User: The target is a SPOR domain-containing protein from Rhodobacterales: MQDVDPDTIPAGTRLVQLGAYDSPDVAKQEWDRLAARFGDYLAGKSRVIQLAESGGRNFYRLRAMGFADINDSRRFCSALVAERAECIPVSAK

The starting binder is a nanobody: QVKLEESGGGSVQAGGSLRLSCAASGHISTFKIMGWFRQVPGKEREGVARIRTSDGSTWYADSVRDRFTISQDNAKNTVYLQMNSLKLEDTAIYYCTLNFSPLDFDAEHVAVWGQGTQVTVSS

Where do they meet?

Expert: The nanobody's CDR3 lies across target strands bearing Q17, F59, R61 and I88, while CDR1 reaches target loop residue R84. Numbering is sequential along each chain. All structures and binding effects here are computed, not measured. Each round substitutes nanobody residues in the best design so far, called the reference.

User: The first round pairs H27→F in CDR1 with D106→N in CDR3. H27 grazes target R84, and D106 forms a salt bridge with target R61.

Expert: The variant is predicted to bind worse and has no reliable pose. Losing the acid may matter, but the substitutions cannot be separated.

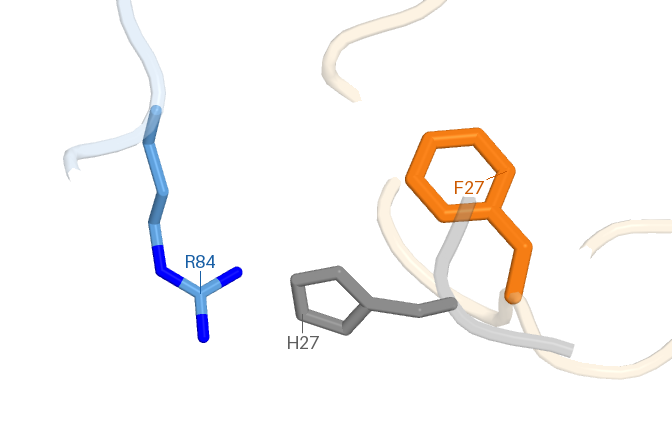
H27→F near target R84, overlaid on the reference pose, with the old side chain gray, the new orange and target residues blue. Here and below, any dashes link polar atoms that lie close in one sampled model; the text goes by what most predictions agree on, which may be fewer bonds.

User: What about L103→Q? This CDR3 leucine nestles against target A20, Y21, R57 and F59.

Expert: Predicted affinity is lower, and the placement is uncertain. A polar amide probably suits this partly aromatic patch poorly.

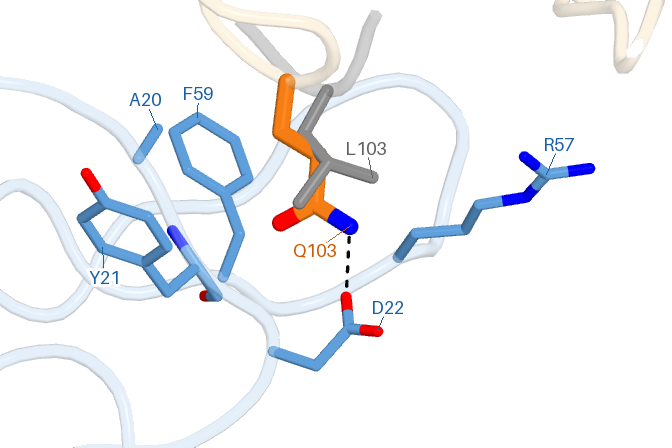
L103→Q with target A20, Y21, R57 and F59.

User: Next come F100→W and D104→S in CDR3. F100 rests against target E86 and I88. D104 hydrogen-bonds to target Q17, touches F59 and pairs with R61.

Expert: The result is inferior by the score, with no dependable pose. Either the larger ring or the missing charge could be responsible.

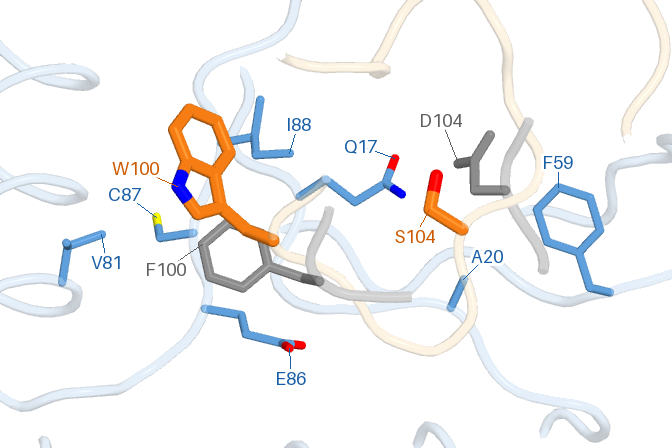
F100→W and D104→S with target Q17, F59, E86 and I88.

User: And L103→T, at the same patch around target Y21 and F59?

Expert: It is predicted to bind worse, again without a settled pose. Threonine is shorter and more polar, so it likely cannot replace leucine's packing.

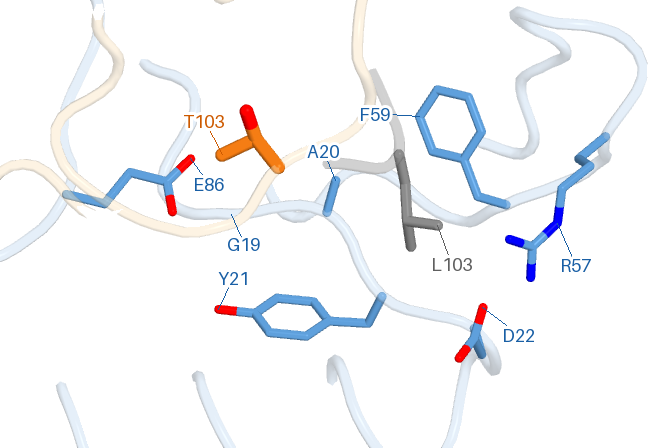
L103→T, overlaid on the reference pose, with target A20, Y21, R57 and F59.

User: S101 in CDR3 only brushes target A20 and E86. What does S101→Y do?

Expert: Predicted affinity is lower, and no trustworthy pose emerges. There may be too little room for a ring.

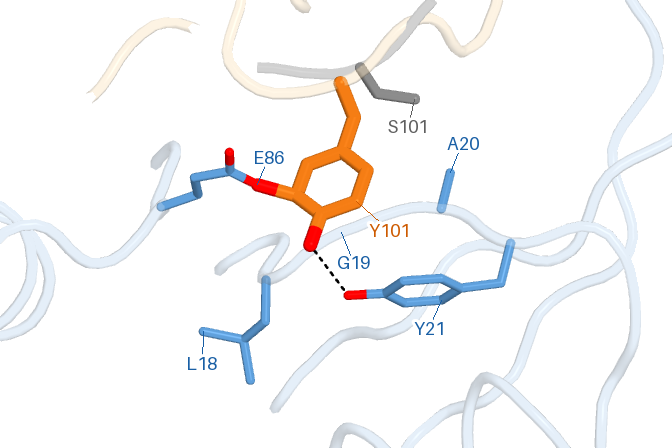
S101→Y with target A20, Y21 and E86.

User: T30 in CDR1 leans on target R84. How does T30→I fare?

Expert: The modelled interface improves, making this the reference. I30 contacts the same arginine, and its greater nonpolar surface may suit that side chain's hydrocarbon stem.

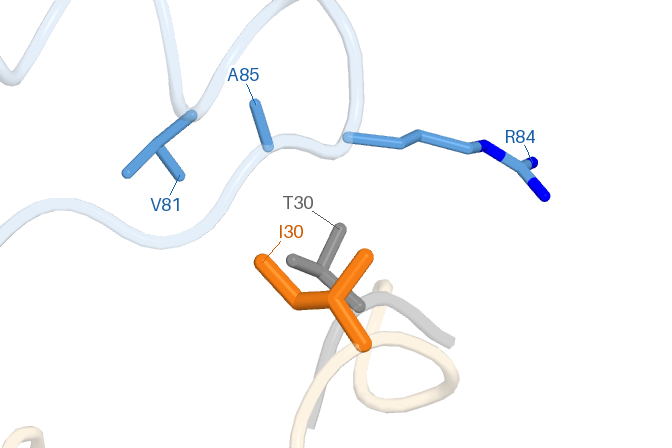
T30→I with target V81, R84 and A85.

User: What about F100→H, where the ring meets target E86 and I88?

Expert: That is inferior by the score. H100 keeps those partners, while the nanobody's F105 backbone gains a hydrogen bond to target S54 and its H109 packs against target Q17. The smaller, more polar ring probably covers I88 less well.

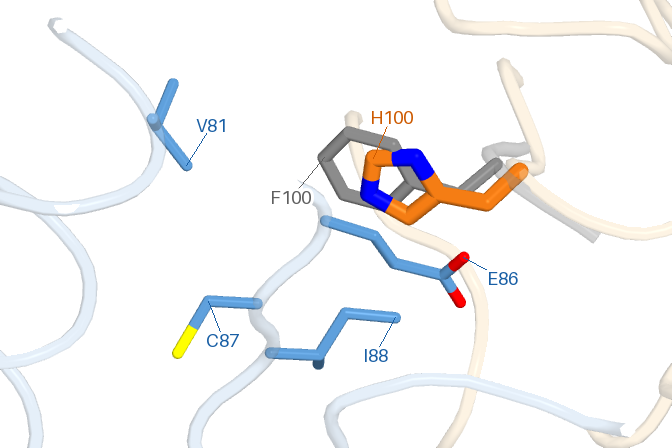
F100→H with target E86 and I88.

User: H109 in CDR3 now hydrogen-bonds to target Q17 and R63. What happens with H109→I?

Expert: Predicted affinity is higher, and I109 joins I30 in the reference. It gives up the hydrogen bonds but lies against Q17. Nanobody D106 gains a salt bridge to target K93, and nanobody E108 gains contact with target V90, so the benefit may come from the loop settling differently.

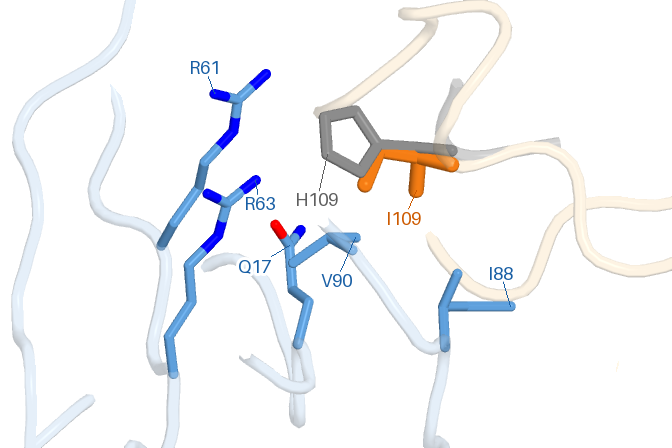
H109→I with target Q17, R61, R63 and V90.

User: Now take I30→W with D104→E. I30 touches target R84, and D104 engages target Q17, F59 and R61.

Expert: The modelled interface deteriorates sharply. W30 adds target V81 and A85, while E104 keeps its partners and also presses against R61. The contacts do not explain the drop, though either larger residue might strain the fit.

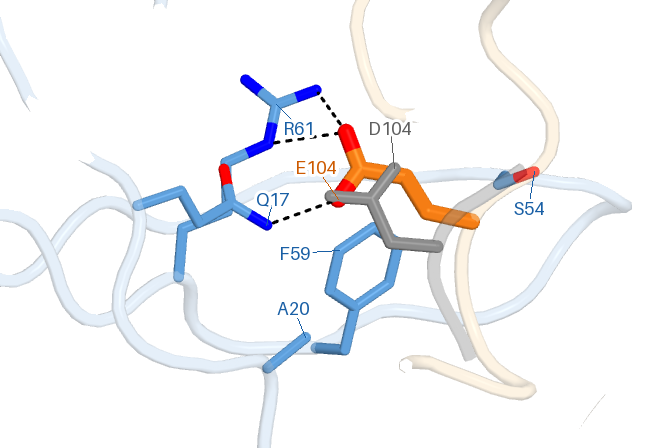
D104→E with target Q17, F59 and R61.

User: Does F100→H, beside target E86 and I88, behave differently with I109 present?

Expert: No, it is again predicted to bind worse. Its partners are unchanged, suggesting that the side chain's character matters.

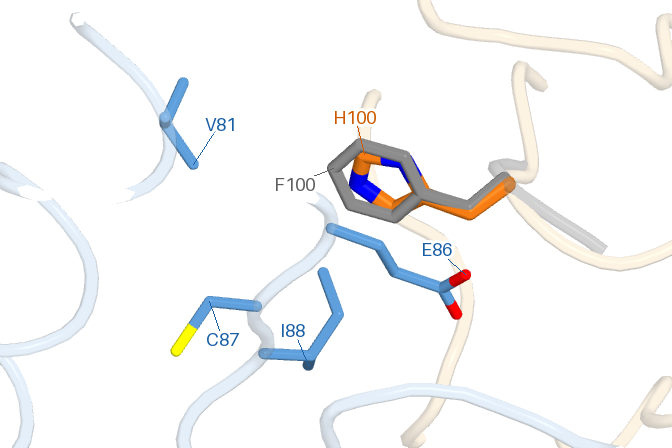
F100→H with target V81, E86 and I88.

User: And F100→L, against those same residues?

Expert: Predicted affinity is lower. Leucine still reaches target E86 and I88, so hydrophobicity alone seems insufficient. Phenylalanine's broad, flat face may fit better.

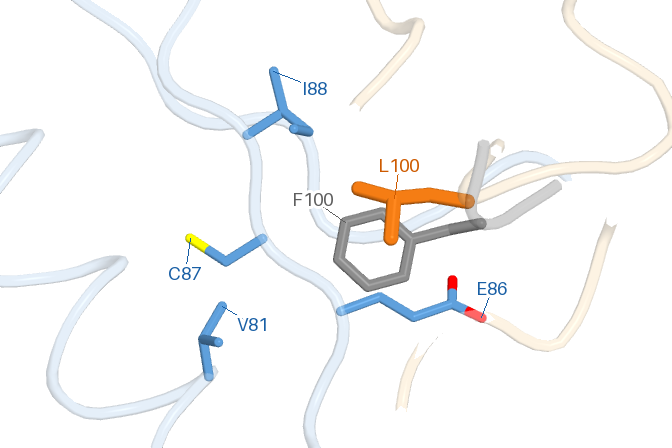
F100→L with target E86 and I88.

User: How about F100→Y with V110→L in CDR3? F100 contacts target E86 and I88, while V110 scarcely reaches I88.

Expert: The pair is far inferior by the score and cannot be placed with confidence. Both add bulk near I88, so crowding is plausible, but neither is isolated.

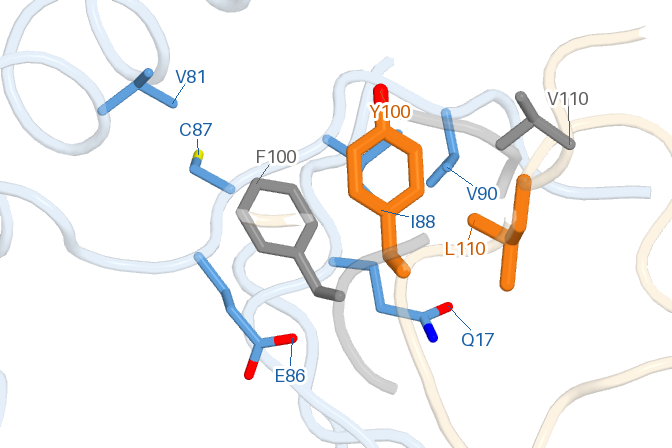
F100→Y and V110→L with target E86, I88 and V90.

User: Suppose F100→Y, by target E86 and I88, comes with L103→P, by target A20, Y21, R57 and F59?

Expert: It is predicted to bind much worse. Y100 retains its partners, but P103 leaves the patch and just skims target S54. Nanobody D104 loses its hydrogen bond to target Q17, although nanobody W59 and P102 gain contacts with target R57 and A20, respectively. Proline may reshape the loop, but tyrosine could also contribute.

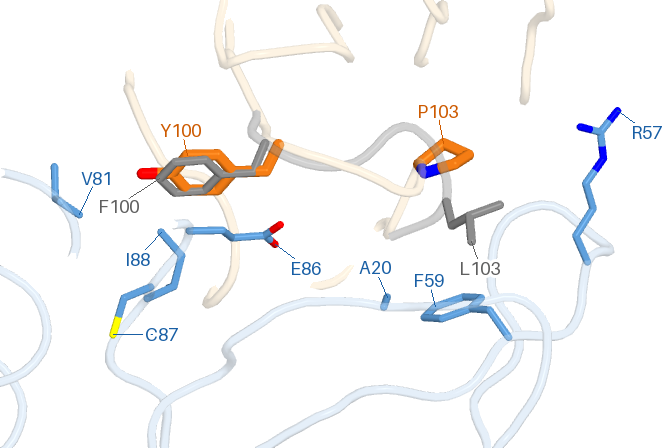
F100→Y and L103→P with target A20, F59, E86 and I88.

User: What of D106→E with E108→M in CDR3? D106 forms salt bridges with target R61 and K93. E108 pairs with K93, touches target V90 and hydrogen-bonds to the target's S91 backbone.

Expert: Predicted affinity is far lower, with no credible pose. Lengthening one acid and removing the other may disrupt this charged network, though their shares are unknown.

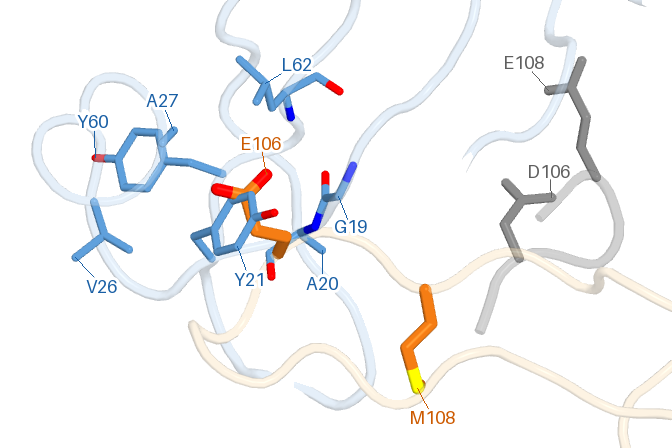
D106→E and E108→M, overlaid on the reference pose, with target residues including A20, Y21, Y60 and L62.

User: Consider H27→E with P102→D. H27 grazes target R84, and P102 in CDR3 has no persistent target contact.

Expert: The variant is superior by the score, so both substitutions enter the reference. E27 forms a salt bridge with R84, while D102 finds no lasting partner. The new charge pair is a plausible cause, but D102 could act through loop shape or overall charge.

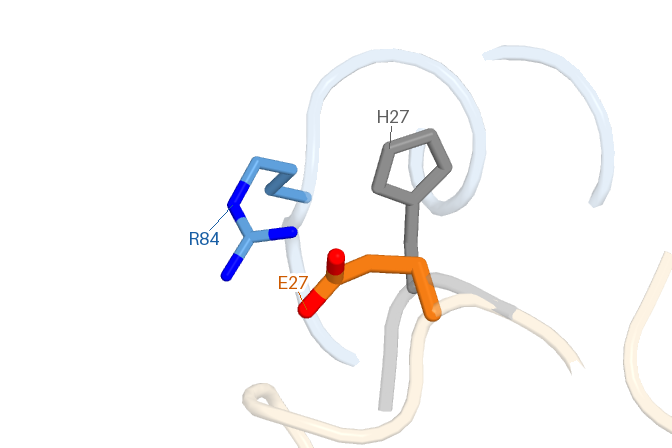
H27→E with target R84.

User: And D104→L, replacing the acid that engages target Q17, F59 and R61?

Expert: The modelled interface deteriorates greatly. L104 merely rests against R61. In the nanobody, D106 loses its R61 salt bridge, L103 loses target A20 and Y21, and R52 comes close to the similarly charged target R57. Nanobody S101 gains hydrogen bonds to target A20 and E86, evidently too little compensation. The aspartate probably helps position the whole loop.

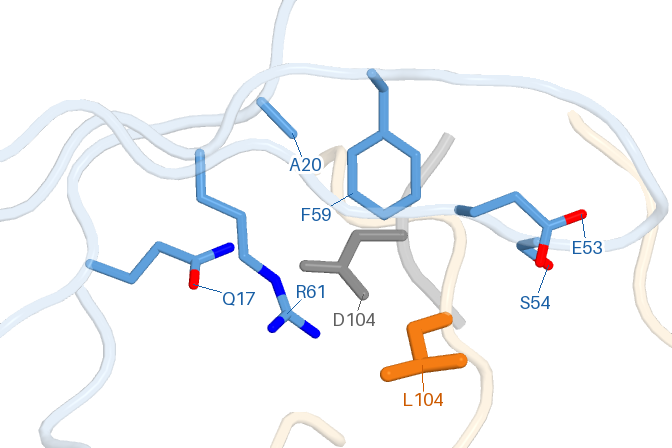
D104→L with target Q17, F59 and R61.

User: Which design comes out best overall?

Expert: The one carrying H27→E, T30→I, P102→D and H109→I: QVKLEESGGGSVQAGGSLRLSCAASGEISIFKIMGWFRQVPGKEREGVARIRTSDGSTWYADSVRDRFTISQDNAKNTVYLQMNSLKLEDTAIYYCTLNFSDLDFDAEIVAVWGQGTQVTVSS

It is predicted to bind far better than the starting nanobody, and its interface is modelled with confidence.

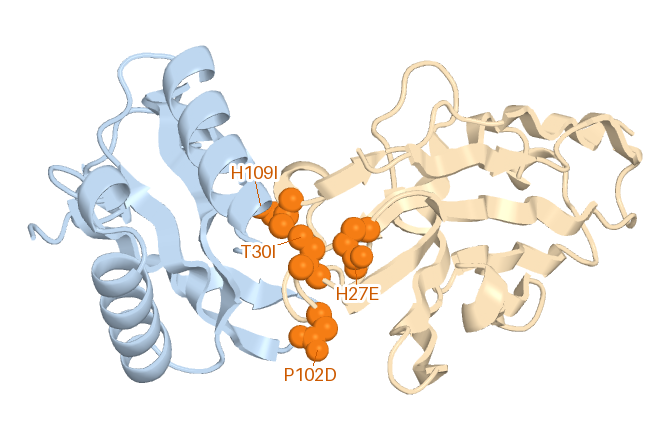
The final complex, with the target pale blue, the nanobody pale orange and side chains that differ from the start as orange spheres.

User: So what does this target want from a binder?

Expert: The predictions favor acids facing its basic residues, with closely fitting nonpolar side chains alongside. In CDR3, that means D104 at target Q17 and R61, D106 between target R61 and K93, and E108 at K93, although the last two are only changed in combinations. They also favor F100 against target E86 and I88, L103 in the patch around target Y21 and F59, and I109 beside target Q17. In CDR1, target R84 accepts a salt bridge from E27, a hydrogen bond from S29 and packing from I30.

The predictions argue against polar residues at nanobody position 103, histidine or leucine at 100, a large ring at 101 and leucine at 104. Keeping or adding contacts is not enough, since side-chain size and shape appear to matter too.